Reshaping a nanobody interface against ribosomal protein bS20

The target was bS20, a protein of the small subunit of the bacterial ribosome. Its site was a mostly helical surface where a hydrophobic patch lay among charged side chains, chiefly arginines and lysines. All structures and effects on binding here came from a prediction model, so they are plausible guesses rather than measurements.

Target sequence: MPHIPVHPSAEKRHRQSEKRYAHNHAIKSRAHTAVKQALEAIGGTDRAAAELAMREAEKVLSKAASKGTIPRNTVSRRISRIAIRFHKAHGAAEA

Starting nanobody: QVQLVESGGGLVQPGGSLRLSCAASGFTVSDYTMGWFRQDPGKEREFVAALDSEFDVTAYADSVKGRFTISRDNAKNTLYLQMNNPKPEDTAVYYCARDRDDYGLTNLASYAYWGQGTQVTVSS

Structure prediction before any mutation:
Amino acid sequence: MPHIPVHPSAEKRHRQSEKRYAHNHAIKSRAHTAVKQALEAIGGTDRAAAELAMREAEKVLSKAASKGTIPRNTVSRRISRIAIRFHKAHGAAEA
Amino acid sequence: QVQLVESGGGLVQPGGSLRLSCAASGFTVSDYTMGWFRQDPGKEREFVAALDSEFDVTAYADSVKGRFTISRDNAKNTLYLQMNNPKPEDTAVYYCARDRDDYGLTNLASYAYWGQGTQVTVSS
């Protein structure tokens, strides 16, 4: 007489692990793209476009930290380093 | 002394491939934004590709996307440009450049250190 315990929770955990992996990959990929777009814009001559792209990268990176996809300290360092690059390329032209 | 020495240029047929090298000395390639530019006689230098090793970001001119690949070898302190499927319009002198620490990626004006250039000719 076969004893075949069925463990639906193990199968559910596997499906959810695959969804979580794909979701986390999408978040990391979006963050990488936003950083690239910020660096490209900072390297251009349009200060307003560079500032918008920098703010978008900050937003996407902050979301990745909030979701636990990228460590908070890593996100903080990247945001700071992007801002340094923006300042060096375009300066603080206000005031 | 910052030095950049390009090599690997030459004659290539359309649809072939060529890899350019840029040997760097006086600094570490991975500490700076590095770029490849090209120039026809009588024209301004044109952006081709850039690599930012801090963020692991690459950028390419639209005319070369999907065909050219920028990369580096930290052990050799060398930057590369892999040129696949070159076209006659890719004929130019190719220059390796290092950013002036202004953190530009594609902006010609942000690059302050240049090699002597290597000629690439794509025959018809």

Numbering runs sequentially along each chain and follows no antibody scheme. One helical stretch of the target supplied Val35, Lys36, Leu39, Glu40 and Gly43, and another supplied Arg78, Arg81, Ile82, Arg85 and Lys88. The nanobody met them with CDR2 (positions in the fifties) and CDR3 (positions just past one hundred). Every replacement was in the nanobody, and each variant was built on and compared with the baseline, meaning the best design up to that point.

The first variant was Y103F+L105V, in CDR3. Tyr103 had rested against the target's Arg85 and Lys88, and Leu105 against its Leu39 and Glu40. The pair scored below the baseline. No reliable binding pose emerged, so the loss of the hydroxyl could not be separated from the shortening of the leucine.

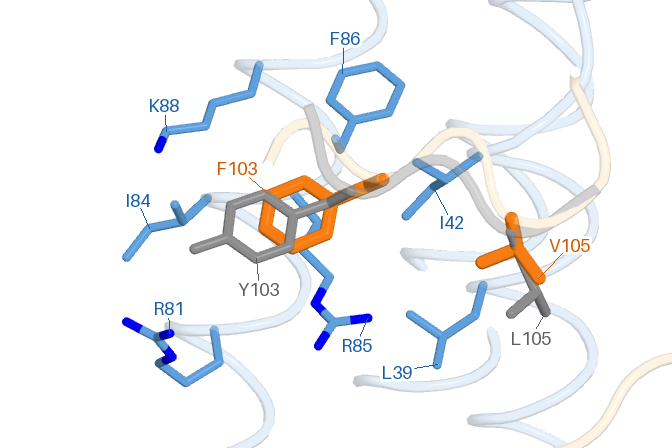
Y103F+L105V near target Leu39, Arg85 and Lys88, with old side chains in gray, new ones in orange and target residues in blue. Only one of the repeated predictions is pictured each time, with dashes for its possible hydrogen bonds; the text counts only contacts that most of the models share.

Next came D52E+E54Q+G104Q. Asp52 had formed a salt bridge with target Arg85, Glu54 had bridged to both Arg81 and Arg85, and Gly104 had grazed target Gly43. This combination was predicted to be strongly deleterious, and its placement was uncertain. Lengthening one acid and neutralizing the other may have upset the pairing with the arginines, though the glutamine at 104 could also have contributed.

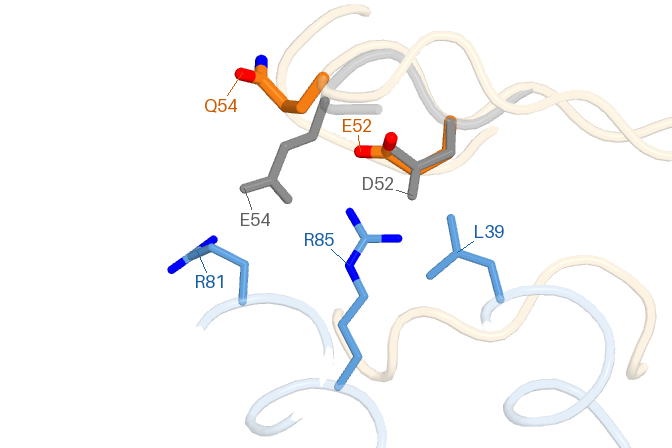
D52E and E54Q with target Leu39, Arg81 and Arg85.

D52P changed only the aspartate that paired with target Arg85. It scored below the baseline and gave no dependable pose. Proline has no charge and restricts the backbone, so either the missing salt bridge or a distorted CDR2 could have been responsible.

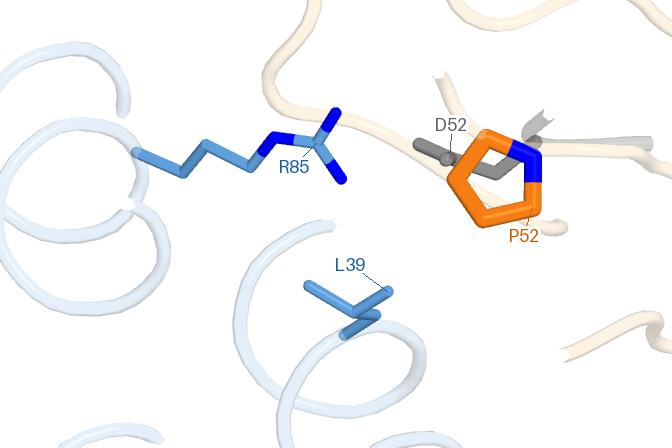
D52P beside target Leu39 and Arg85.

D52E+E54Q+Y103N altered both acidic partners of the target's arginines, along with the tyrosine that lay on its Arg85 and Lys88. The result was predicted to be deleterious, with no clear binding arrangement. All three original side chains had touched Arg85, so a poorer fit around that residue was a reasonable suspicion.

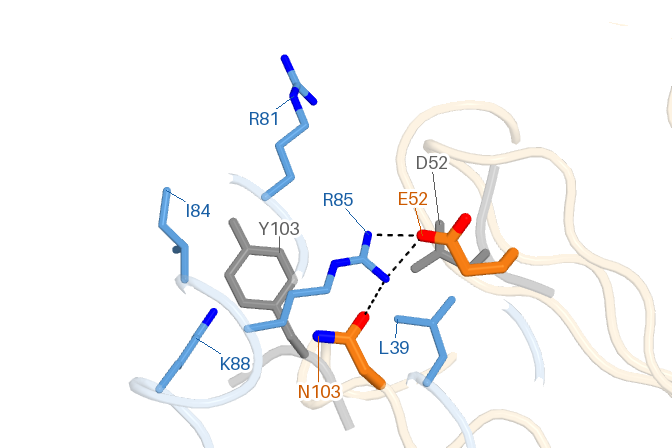
Y103N and D52E with target Arg81, Arg85 and Lys88.

F55L exchanged the CDR2 ring that sat among the target's Val35, Leu39, Arg78, Arg81, Ile82 and Arg85. The leucine version scored below the baseline and could not be placed with confidence. Leucine is hydrophobic too, which suggested that this spot also called for the size and flat face of a phenyl ring.

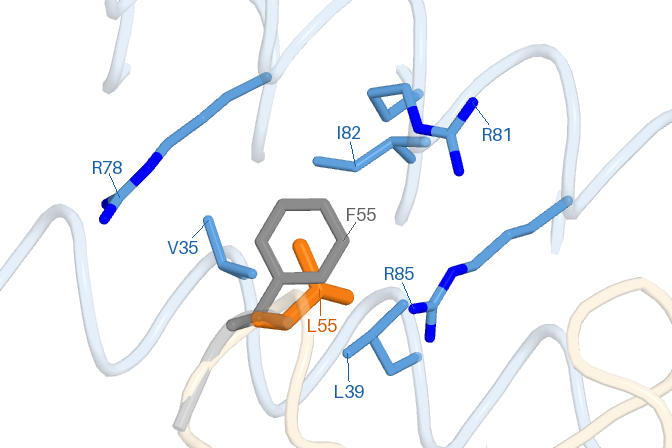
F55L among target Val35, Leu39, Arg78, Arg81, Ile82 and Arg85.

Y103F, now on its own, removed the hydroxyl from the ring lying against target Arg85 and Lys88. It was predicted to be about neutral, and the baseline stayed as it was. Phe103 touched target Ala89 instead. The hydroxyl therefore seemed dispensable, making L105V the likelier source of trouble in the first variant.

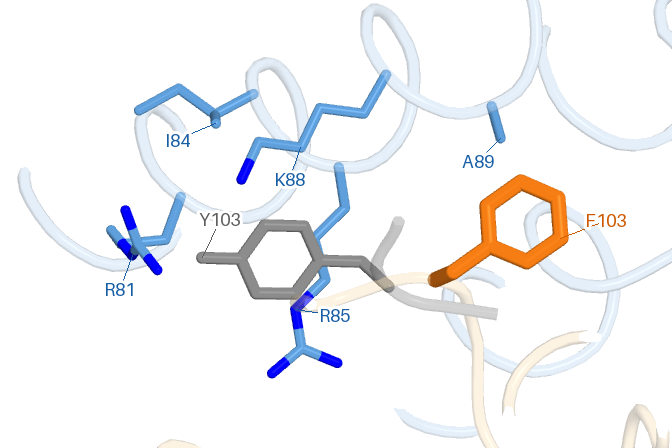
Y103F near target Arg85, Lys88 and Ala89.

In L105I+L108P, the first leucine had contacted target Leu39 and Glu40, while the second had no consistent partner on the target. This variant scored below the baseline, with its pose unresolved. Branching closer to the backbone at 105 or a proline at 108 might each have changed the shape of CDR3.

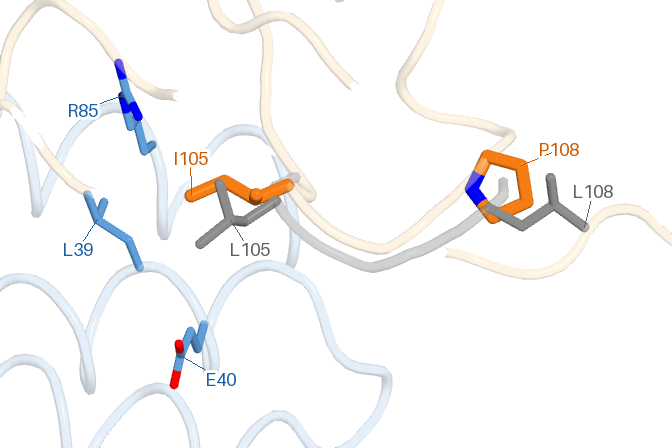
L105I+L108P with target Leu39, Glu40 and Arg85.

F55Y+T58I+G104N involved the ring in the hydrophobic patch, a threonine with a backbone hydrogen bond to target Lys36, and the glycine near target Gly43. It scored far below the baseline, and no trustworthy complex was obtained. Burying a hydroxyl among nonpolar groups is often costly, but that was only one possible cause among three replacements.

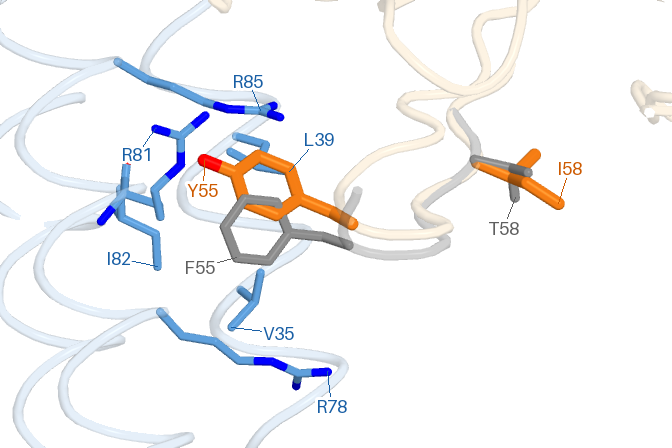
F55Y and T58I with target Val35, Leu39, Ile82 and Arg85.

E54D+V57W+Y103W shortened the acid that reached target Arg81 and Arg85 and introduced two tryptophans. Val57 had leaned on target Lys36 and Leu39, and Tyr103 on target Arg85 and Lys88. The set was predicted to be deleterious. Without a reliable pose, crowding by the large rings and the shorter reach of aspartate both remained guesses.

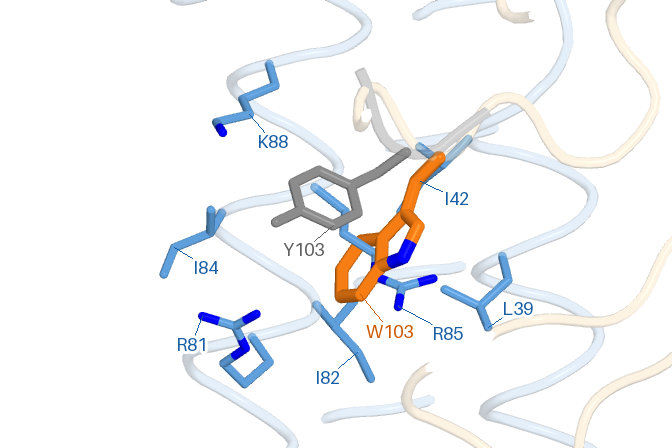
Y103W near target Arg81, Ile84, Arg85 and Lys88.

T58H+Y103K replaced the threonine hydrogen-bonded to target Lys36 and, again, the tyrosine on target Arg85 and Lys88. It scored above the starting design and became the baseline. His58 only brushed Lys36, while Lys103 lay against Arg85. A lysine beside an arginine is not an obvious match, although their hydrocarbon stems can pack together. The contacts did not explain the gain, and neither replacement could be credited alone.

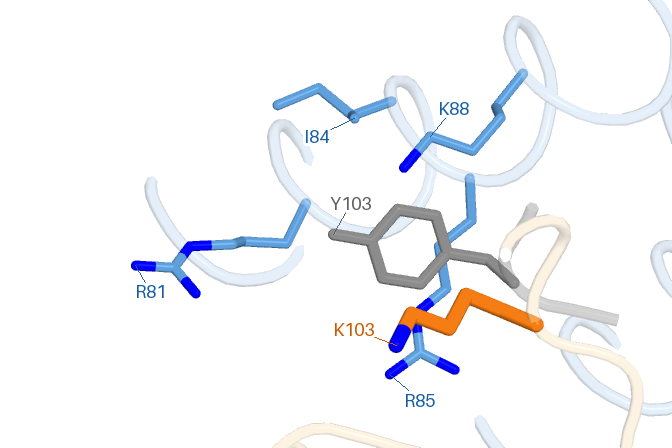
Y103K beside target Arg81, Ile84, Arg85 and Lys88.

With His58 and Lys103 carried forward, the next variant was F55Y+T106L+N107K. Phe55 had occupied the hydrophobic patch, Thr106 had skimmed target Glu40, and Asn107 had hydrogen-bonded to the backbone of target Gly43. A strongly deleterious effect was predicted, and the binding geometry was unclear. Tyrosine at 55 again came under suspicion, though removing the asparagine's hydrogen bond could have mattered as much.

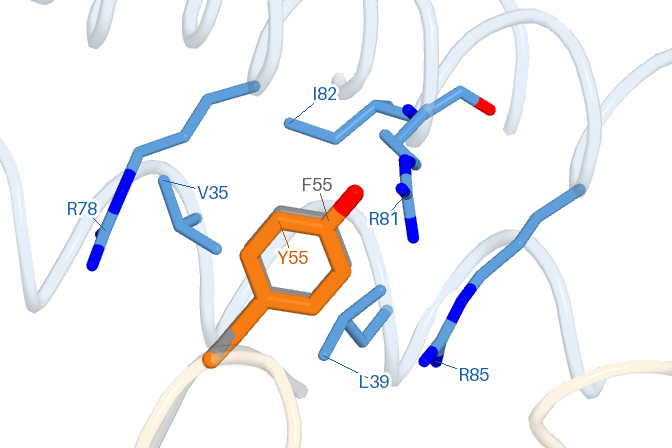
F55Y among target Val35, Leu39, Arg78 and Ile82.

L105V by itself trimmed the side chain touching target Leu39 and Glu40. It scored far below the baseline and yielded no convincing pose. Valine is shorter and branches earlier than leucine, so in this version of CDR3 it probably supplied too little hydrophobic contact.

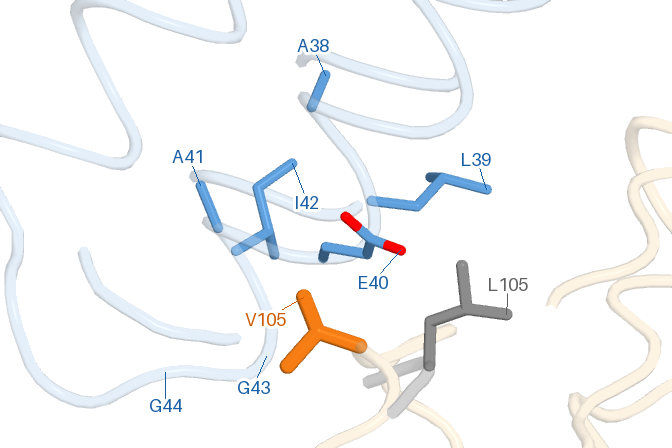
L105V beside target Leu39, Glu40, Ile42 and Gly43.

D101E lengthened a CDR3 aspartate that held target Lys88 through a salt bridge and a backbone hydrogen bond. The replacement was predicted to be deleterious. Glu101 scarcely reached Lys88, and the nanobody's Leu105 lost its contact with target Glu40. Since the charge was unchanged, the extra methylene presumably put the acid in a less useful place and shifted the loop.

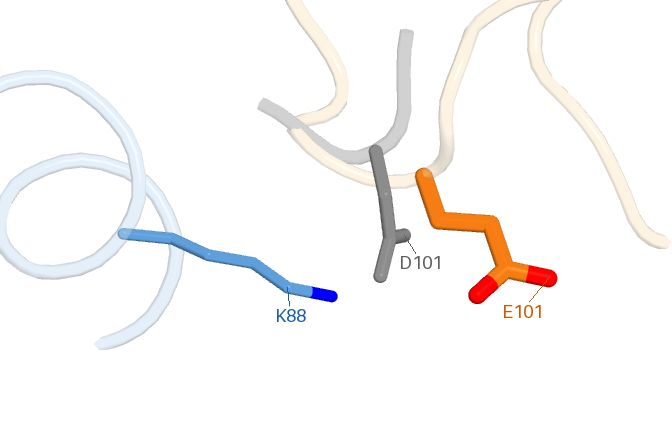
D101E with target Lys88.

A59Y put a large ring on a CDR2 position that had made only glancing contact with target Lys36 and Glu40. This variant scored far below the baseline, leaving no pose worth interpreting. There may simply have been too little room for tyrosine so close to the helix.

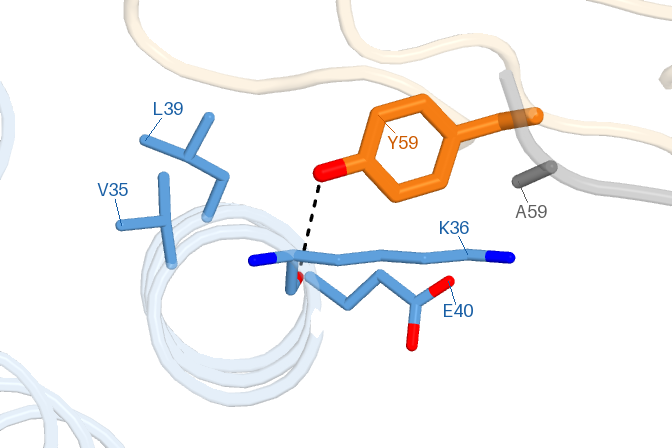
A59Y near target Val35, Lys36, Leu39 and Glu40.

D102L swapped a CDR3 acid resting on target Ala89 for a hydrophobic residue. It was predicted to be beneficial and joined the baseline. Leu102 settled against target Arg85, while the neighbouring Lys103 moved off that arginine and onto target Lys88 and Ala89. Leucine plausibly suited the nonpolar stem of the arginine and let the two loop residues cover the helix better.

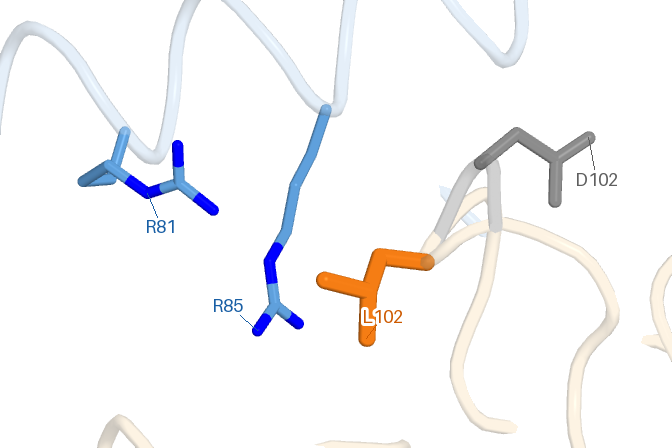
D102L beside target Arg81 and Arg85.

D56N+L102V changed that leucine on target Arg85 together with Asp56, which had a backbone hydrogen bond to target His32. The pair scored far below the new baseline. Asn56 hardly touched His32, Val102 sat on target Ala89, and the nanobody's Lys103 left target Lys88 and Ala89 to return to Arg85. The lost hydrogen bond, the missing negative charge or the rearranged CDR3 could each have played a part.

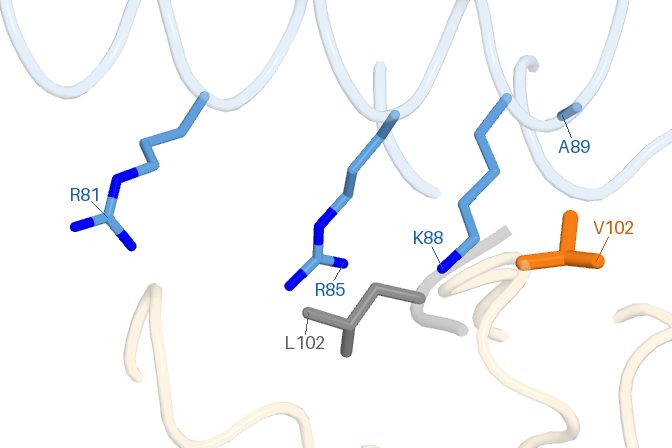
L102V with target Arg81, Arg85, Lys88 and Ala89.

In D52N+L102R+K103Y, Asp52 had touched target Leu39 and paired with Arg85, Leu102 had lain on the same arginine, and Lys103 had contacted target Lys88 and Ala89. The variant was predicted to be strongly deleterious and had no well-defined pose. Removing an acid and introducing an arginine next to Arg85 may have made the local electrostatics unfavorable.

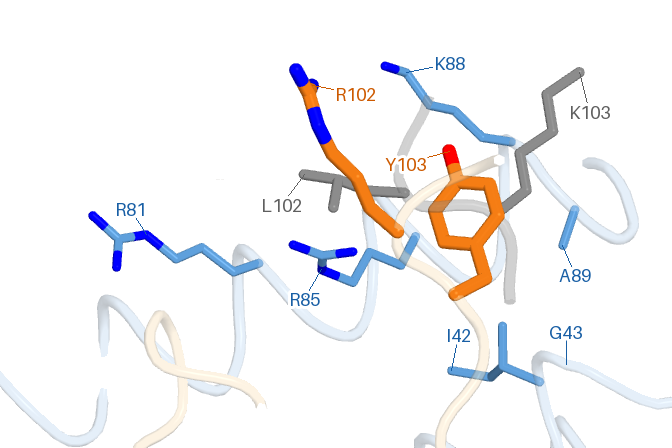
K103Y and L102R near target Arg81, Arg85, Lys88 and Ala89.

K103Y+L108I restored the original tyrosine in place of the lysine on target Lys88 and Ala89, and changed a leucine with no lasting target contact. It scored below the baseline. Tyr103 took up its old place on target Arg85 and Lys88, the nanobody's Leu102 lost Arg85, and Ile108 still had no steady partner. The tyrosine may have competed with Leu102 for the arginine, though an indirect effect from 108 was possible.

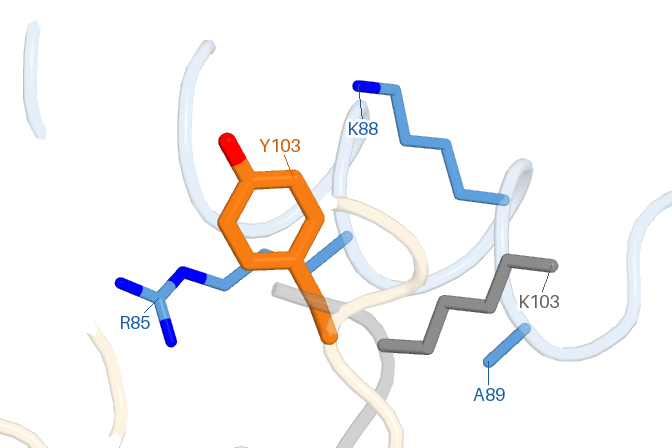
K103Y beside target Arg85, Lys88 and Ala89.

L102D+G104L+L105V rewrote the middle of CDR3, where Leu102 had contacted target Arg85, Gly104 had brushed target Gly43, and Leu105 had rested on target Leu39. This variant scored above the baseline and replaced it. Leu104 now covered target Arg85 and Ala89, Asp102 met target Lys88, and Val105 kept the Leu39 contact. Lys103 left Lys88 and Ala89 for Arg85, adding a backbone hydrogen bond there. Thr106 gained contact with target Glu40, while His58 lost a backbone hydrogen bond it had been making to target Lys36. Leu104 may have taken over the role of Leu102 and made a smaller residue at 105 acceptable, but no variant isolated it.

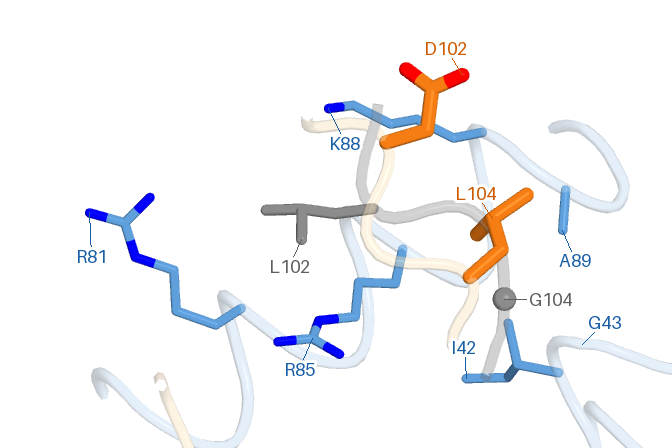
G104L and L102D with target Gly43, Arg85, Lys88 and Ala89.

That variant was the best design overall and scored far above the start. It carried T58H+Y103K+G104L+L105V, with position 102 back at its original aspartate, and its interface was predicted with confidence.

Final nanobody: QVQLVESGGGLVQPGGSLRLSCAASGFTVSDYTMGWFRQDPGKEREFVAALDSEFDVHAYADSVKGRFTISRDNAKNTLYLQMNNPKPEDTAVYYCARDRDDKLVTNLASYAYWGQGTQVTVSS

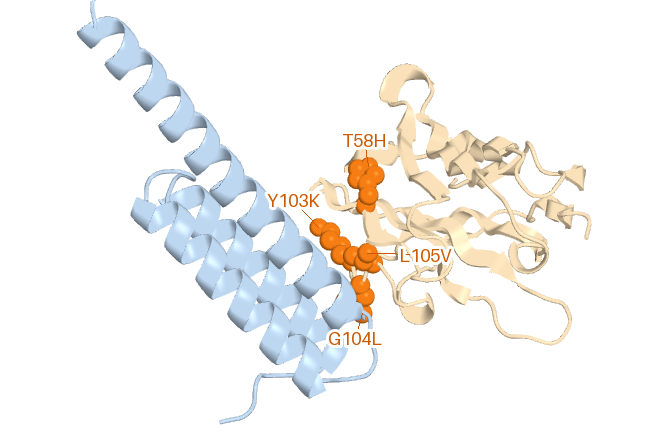
The whole final complex, with the target in pale blue, the nanobody in pale orange and side chains that differ from the start as orange spheres.

Against this target, the predictions favored a CDR2 that combined a hydrophobic anchor with acidic neighbours. Phe55 filled the patch around target Val35, Leu39 and Ile82, with Val57 alongside, while Asp52 and Glu54 paired with the target's arginines and Asp56 made a backbone hydrogen bond to target His32. Every variant that altered one of these nanobody residues scored lower, although only F55L and D52P were tested singly. At 59, the small alanine was much preferred to tyrosine.

In CDR3, the predictions favored aspartate over glutamate at 101, facing target Lys88, and a leucine against target Arg85, supplied from either 102 or 104. The best design also kept Lys103 on that arginine, an aliphatic residue at 105 on target Leu39, and Asn107 at the backbone of target Gly43. The size needed at 105 depended on its neighbours, since valine was strongly deleterious alone yet belonged to the best design when Asp102 and Leu104 came with it.

The modelling argued against shrinking the ring at 55, adding bulk at 59, and assuming that a replacement is harmless because it keeps the same charge. Less firmly, because they appeared only in combinations, it also disfavored tyrosine at 55, amides in place of the CDR2 acids, and polar amides at 104.